A binder for the histidine kinase-like ATPase domain-containing protein from Geodermatophilaceae faces a mixed chemical problem. The largely helical site sets leucines among acidic side chains and arginines, so covering its greasy surface means also accommodating charges of both signs.

Target: MHQTLWPKSPPPTVRSAVAKTQRWPLSTPGEITWLRMHLRDHILPSTGQAQTHEDDLDRLLLAFEELASNGLRHGRAPVAIALHMTAEGWLIDVVDAATDRGPIPAVDRDPAHGGLGLHLVARLCAAHGWFIDTQGKHVWAYIVRRSP

Starting minibinder, 93 residues: EEEEEEEASDDDREELEELVELLLDILEELEEAAGDDEAKELIKKAIAIALEARERFRNGRLNFRILLDFYREIRDILDEVRRRKERRRARRQ

A model of the two together, with the target as the first chain:
């Protein structure tokens, strides 16, 4: 049995004065695919993020997909995903309506729950965790953006 | 011969190796823990894909983008394991 991979912790502070935030509701797996493509092809280029190291974009897009999929499969509806974009990095934040239980990263128990992806996210991101507030349960990851 | 055979720095190659070994370690644990032969056979196929990624790494033919393609194949297989378990539970009702 593995130790808990996903610690209970608030994310690093994202300074609101420099952050650009996008938020989307999630209802179906098809929406995740569409959002990943939309993020890559339209949102990131339009915010000056196009000058990002190629591997960092791949890390971001993988983490975005995996956290979104985890939230859709295991979260209590309604589920939403937010992306906070800064010069230093990106914060992905998946929120669901569960307020009475912590996240269950399937990585600790069952492949049927998509746990391999969360293991990869934990290795690829500079920080990750979960917490509960008045909006619901947050599962988040932070990716460092390297300068070109 | 490849023009870009050295696509990763030493740090990037260490990360690739760590990710490949992580995939294998987790998949081997999942196969060992699987409760039925059908799930085990699917997970063995996922292990074979991860082993191919490791061979490409050893031959200098793995970069991060290619590793993610292998990961997505593995993910599809594991999603099928999940779907089969859900169908079996539904049929017992």
């Amino acid at each position: 049995m593995h130790q808990t991979l996903w610690p209970k912790s608030p994310p690093p502070t994202v300074r609101s004065a420099v952050a650009k935030t996008q938020r989307w509701p999630l209802s179906t797996p098809g929406e995740i695919t569409w959002l990943r493509m939309h993020l890559r092809d339209h949102i990131l280029p339009s915010t000056g993020q196009a000058q990002t190291h190629e591997d960092d974009l791949d890390r971001l897009l993988l983490a975005f997909e995996e956290l979104a999929s985890n939230g859709l499969r295991h979260g209590r509806a309604p589920v939403a995903i937010a992306l906070h974009m800064t010069a230093e990095g990106w914060l992905i934040d998946v929120v669901d309506a569960a307020t009475d239980r912590g996240p269950i990263p399937a990585v600790d128990r069952d492949p049927a729950h998509g746990g391999l992806g969360l293991h990869l996210v934990a290795r690829l991101c500079a920080a990750h965790g979960w917490f509960i507030d008045t909006q619901g349960k947050h599962v988040w990851a932070y990716i460092v953006r390297r300068s070109p | 011969e490849e023009e870009e055979e050295e696509e990763a720095s030493d740090d990037d190659r260490e990360e690739l190796e760590e990710l490949v070994e992580l995939l294998l370690d987790i998949l081997e644990e999942l196969e060992e823990a699987a409760g039925d032969d059908e799930a085990k056979e699917l997970i063995k196929k996922a292990i074979a894909i991860a082993l191919e990624a490791r061979e490409r790494f050893r031959n200098g033919r793995l970069n991060f983008r290619i590793l993610l393609d292998f990961y997505r194949e593995i993910r599809d297989i594991l999603d099928e394991v999940r779907r089969r378990k859900e169908r079996r539970r539904a049929r017992r009702q």

All structures and effects here come from computation rather than experiment. Each mutant is made from, and compared with, the incumbent, the best design so far. Replacements are always in the binder.

## L23I and I26F

Following L23I and I26F, how does the mutant compare with the starting design? It is predicted to bind better and becomes the incumbent. In helix 1, I23 keeps leucine's contacts with target L116 and L120, while F26 adds target G115 to L116 and H119. The broad ring may cover the exposed glycine backbone well, though neither replacement is tested alone.

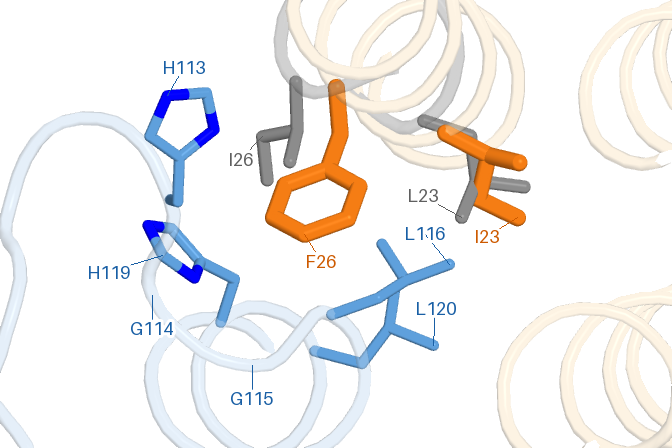
L23I and I26F near target G115, L116, H119 and L120, with old side chains gray, new ones orange and target residues blue. Here and below, any dashes link polar atoms that lie close in one sampled model; the discussion ignores those that don't recur across predictions.

## L22K and R72Y

Do L22K and R72Y raise, lower or preserve binding? They lower predicted binding sharply. Binder L22 lies against target H119 and L120, whereas K22 brings a positive charge up to target R123. In helix 3, Y72 touches target L62 but forfeits the salt bridge to E65. Both costs plausibly outweigh removing arginine's charge from near target R36.

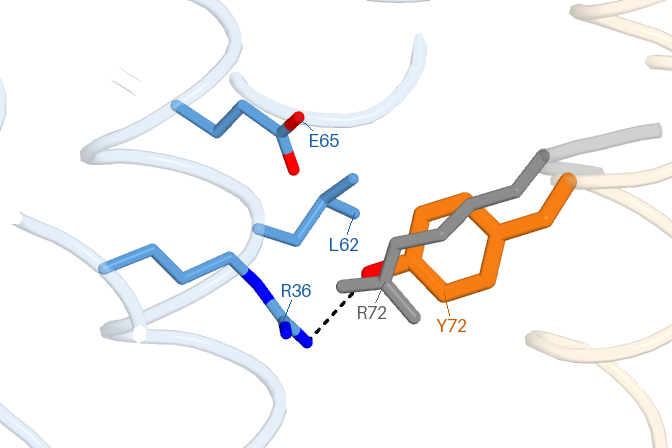
R72Y beside target R36, L62 and E65.

## R65K and Y71E

Are R65K and Y71E likely to hurt the interaction? Yes, the predicted damage is large. Binder Y71 nestles against target L62, L116 and L120 and hydrogen-bonds to E66; glutamate retains only the L120 packing and puts acid beside acid. Also in helix 3, K65 loses arginine's salt bridges to target E54 and D58 and sits near R40.

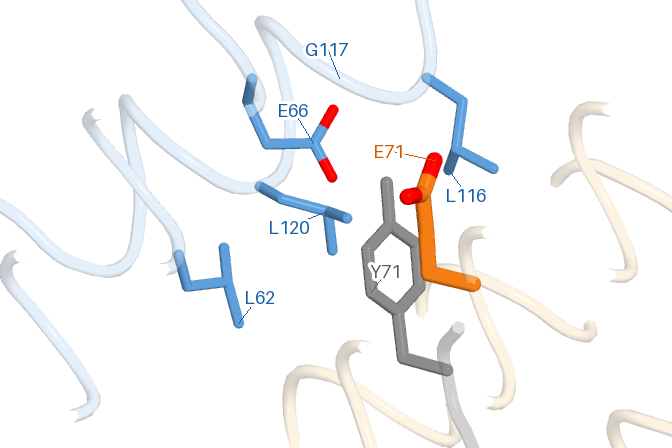
Y71E among target L62, E66, L116 and L120.

## E15Y and F26L

Would E15Y and F26L be worth keeping? No, predicted binding declines. In helix 1, Y15 trades a salt bridge with target R59 for contact with L124. Binder L26 reaches target P111 but leaves G115, consistent with the ring being useful, although the lost bridge could equally be responsible.

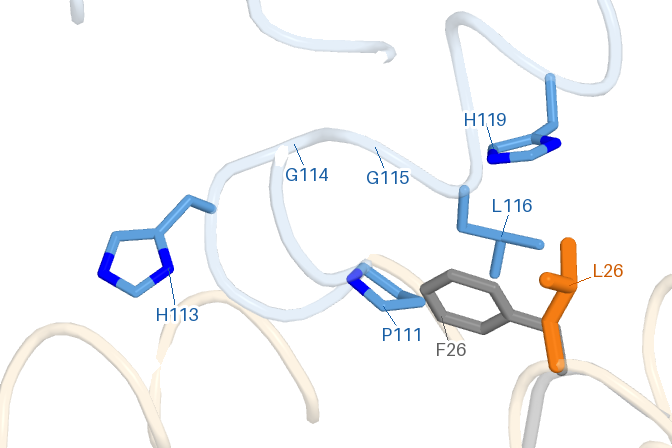
F26L near target P111, G115, L116 and H119.

## E18D

Does E18D weaken the interaction? No, the modelled interaction is essentially unaffected, and the incumbent stays. Binder E18 only grazes target R123 here, so little seems lost when the shorter aspartate makes no lasting contact.

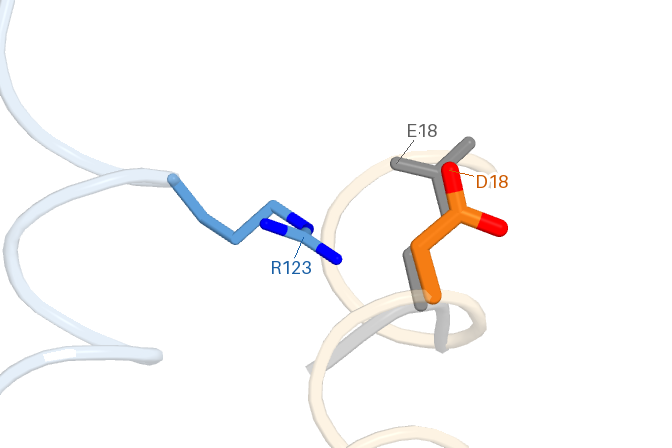
E18D near target R123.

## L22W and R75L

How does the mutant carrying L22W and R75L compare with the incumbent? It is predicted to bind far worse. Binder R75 pairs with target E65 and E66, charges that leucine cannot balance. Bulky W22 touches target L116, H119 and R123, while its neighbor I23 loses target L120. The missing salt bridges are a likely cause, but crowding may contribute.

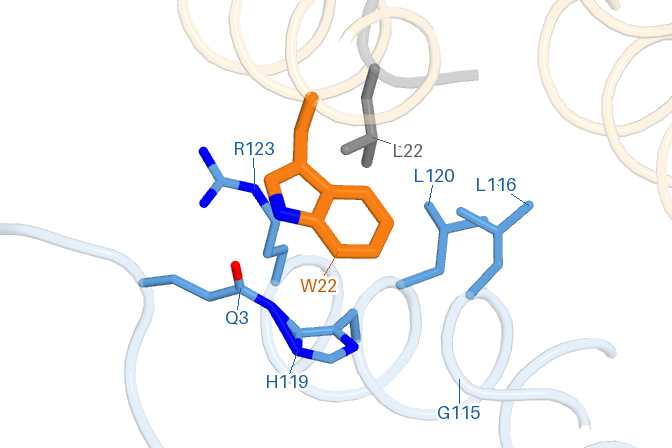
L22W beside target L116, H119, L120 and R123.

## Y71N

Does Y71N raise, lower or preserve binding? It lowers predicted binding. Asparagine still hydrogen-bonds to target E66 but gives up the ring's contacts with target L62, L116 and L120. The hydrogen bond alone apparently cannot do tyrosine's job.

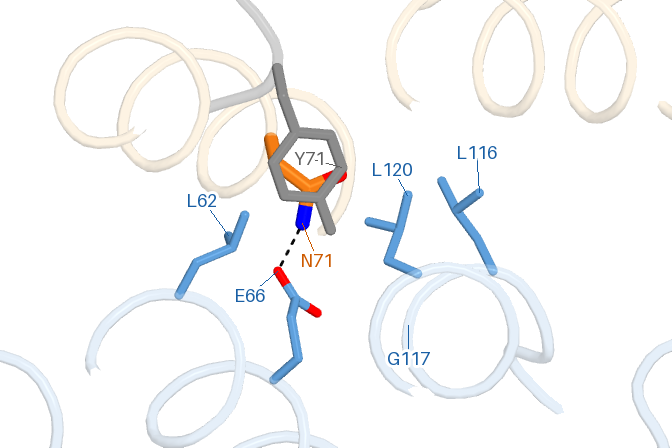
Y71N among target L62, E66, L116 and L120.

## Y71W

Is Y71W likely to hurt the interaction? Yes, computed binding falls steeply. Tryptophan also hydrogen-bonds to target E66 and keeps L116 and L120, but exchanges L62 for G117. Elsewhere, binder F26 leaves target G115, and binder R65 loses its bridge to target D58. An oversized ring seems to disturb the wider fit, costing more than small asparagine does.

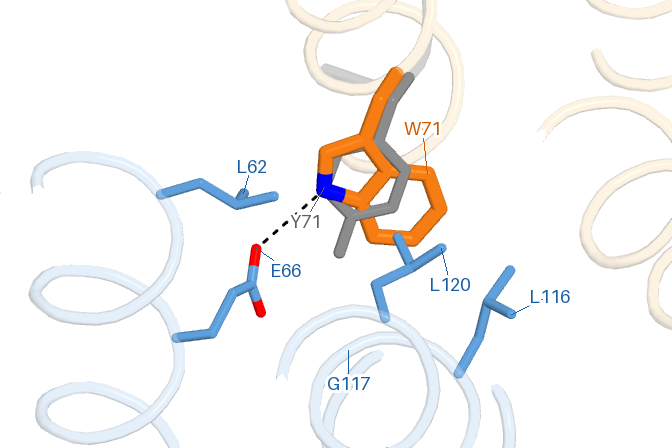
Y71W among target L62, E66, L116, G117 and L120.

## A8K

Would A8K be worth adopting? Not especially; predicted binding barely changes, and it is left out. Binder A8 has no stable partner, and lysine approaches target R146 with like charge. Water may screen that repulsion at the interface's edge.

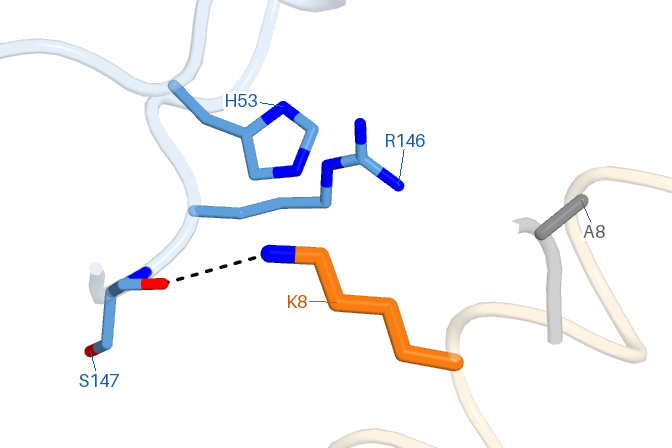
A8K near target H53, R146 and S147, with the old binder laid onto the new pose.

## F64R and R75Y

Do F64R and R75Y weaken the interaction? Yes, the modelled interaction weakens greatly. In helix 3, F64 rests against target D55, D58, R59 and L124. Arginine there pairs with target D55, but loses L124 and sits near positive R59 and R146. Binder Y75 hydrogen-bonds to target R73, probably poor compensation for the bridges to E65 and E66.

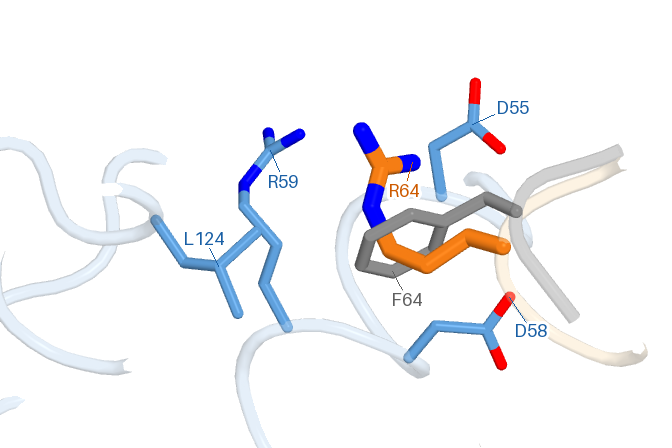
F64R beside target D55, D58, R59 and L124.

## I23W and F64N

Following I23W and F64N, how does the mutant fare? It is predicted to bind far worse, and its pose shifts. Binder W23 keeps target L116 but loses L120. Binder N64 leaves target D55, D58 and R59 and hydrogen-bonds to R123, while binder E15 loses its bridge to target R59. Either replacement could be unseating the helices.

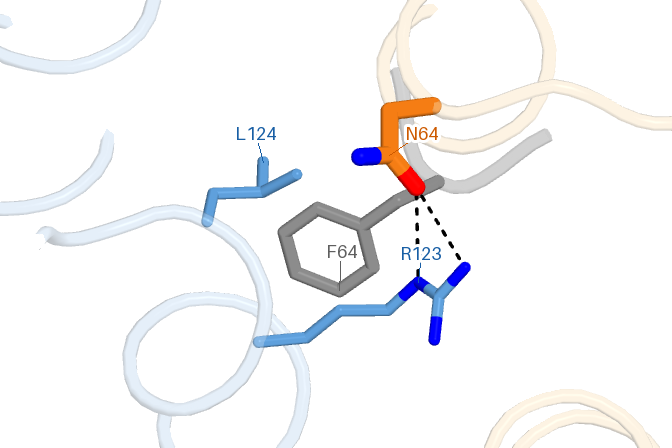
F64N near target R123 and L124, with the old binder laid onto the new pose.

## E6Q and L30V

Do E6Q and L30V raise, lower or preserve binding? They preserve predicted binding, and neither is carried forward. Binder position 6 has no lasting contact either way. Binder V30 gains one with target P111, apparently too minor to matter.

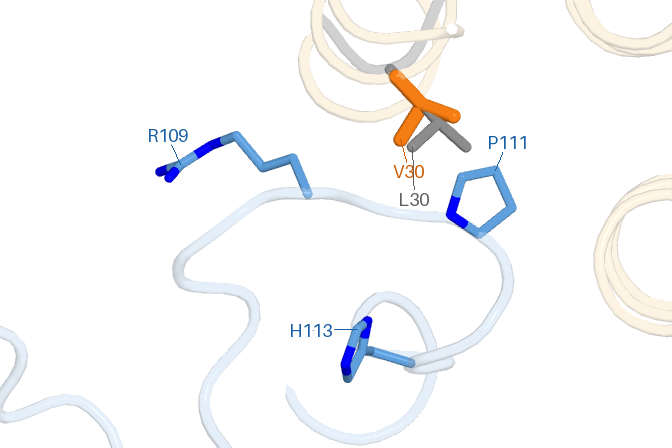
L30V near target R109, P111 and H113.

## F64W

Is F64W likely to hurt the interaction? Yes, it is expected to hurt badly. Tryptophan retains target R59 and L124 but loses D55 and D58. As with Y71W, binder F26 leaves target G115 and binder R65 loses its bridge to target D58, suggesting that extra bulk disrupts the fit.

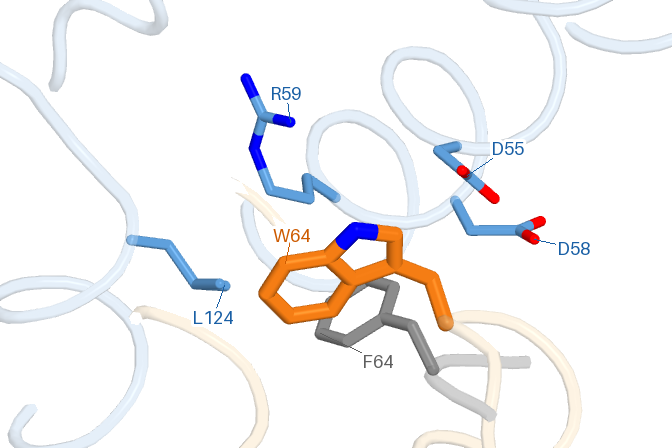
F64W beside target D55, D58, R59 and L124.

## E29D

Would E29D be worth keeping? Not especially; computed binding hardly moves, so the incumbent stands. Neither acid holds a target contact from this position in helix 1.

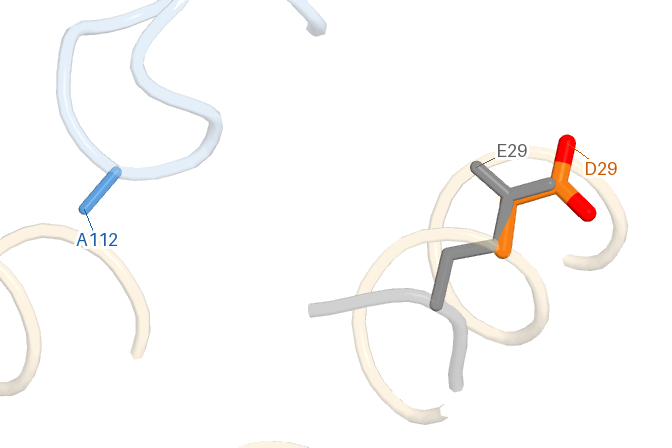
E29D near target A112.

## F64L

Does F64L weaken the interaction? No, the predicted interaction tightens, and this mutant becomes the incumbent. Leucine keeps target D55 and R59 while releasing D58 and L124. Binder R65 now lies against target D58, and binder L19 against target R123. A smaller nonpolar side chain may let the surrounding residues settle, even though it touches less itself.

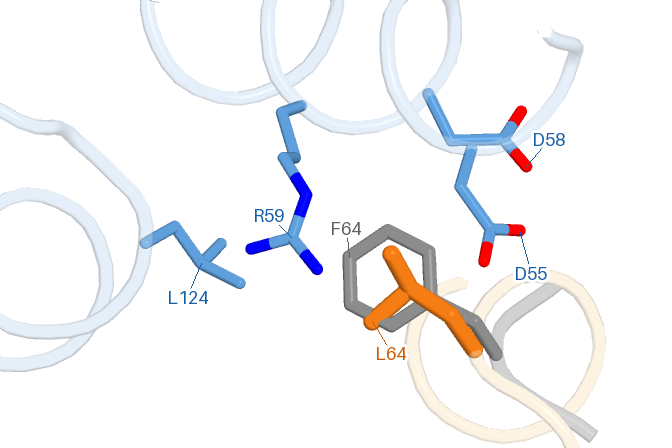
F64L beside target D55, D58, R59 and L124.

## E29D and L30E

With E29D and L30E, how does the mutant compare with the incumbent? It is predicted to bind worse. Neither position steadily touches the target before or after, so direct contacts do not explain this, although binder F26 loses target G115. Since E29D alone is neutral in the previous incumbent, suspicion falls on L30E.

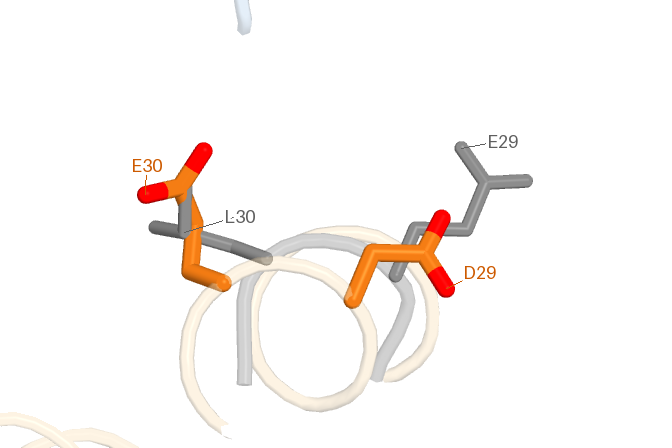
E29D and L30E, with no target residue close enough to draw.

## E38R

Does E38R raise, lower or preserve binding? It preserves predicted binding and is not adopted. This helix 2 position lies away from the target with either charge. Binder E18 loses a salt bridge to target R123, without evident cost.

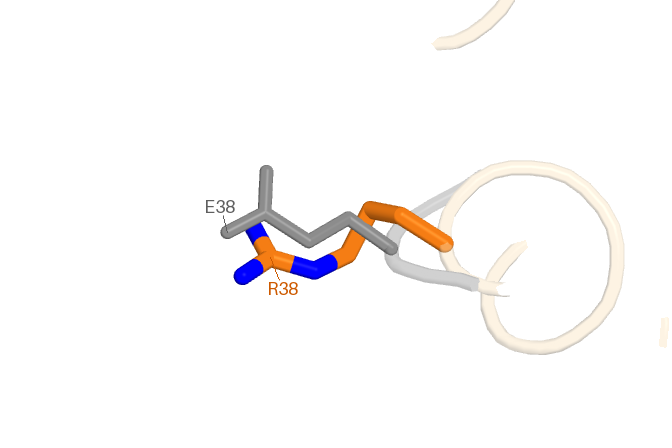
E38R, with no target residue close enough to draw.

## What the target wants

The best design carries L23I, I26F and F64L. It is predicted to bind far better than the start, with a confidently modelled interface.

Final sequence: EEEEEEEASDDDREELEELVELILDFLEELEEAAGDDEAKELIKKAIAIALEARERFRNGRLNLRILLDFYREIRDILDEVRRRKERRRARRQ

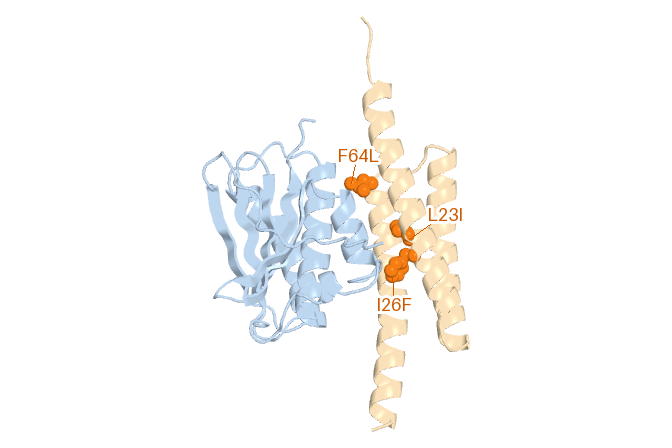
The final complex, with the target pale blue, the binder pale orange and the L23I, I26F and F64L side chains as orange spheres.

The predictions favor closely fitted nonpolar side chains on binder helices 1 and 3, bordered by complementary charges. On helix 1, I23 and F26 together cover the target surface around G115, L116 and L120, supported by binder L19 and L22. On helix 3, position 71 favors tyrosine, which both packs against the target's leucines and hydrogen-bonds to its E66. Position 64 favors leucine over phenylalanine, and both over tryptophan.

The favored design also keeps binder R65 against target E54 and D58, binder R72 and R75 at the target's E65 and E66 patch, and binder E15 against target R59. Evidence for each of these charges comes only from paired replacements.

The predictions argue against tryptophan at binder position 64 or 71, removing the ring at 71, sacrificing those salt bridges, and introducing like charges within the interface. Peripheral replacements mostly change little, though glutamate at binder position 30 warrants caution.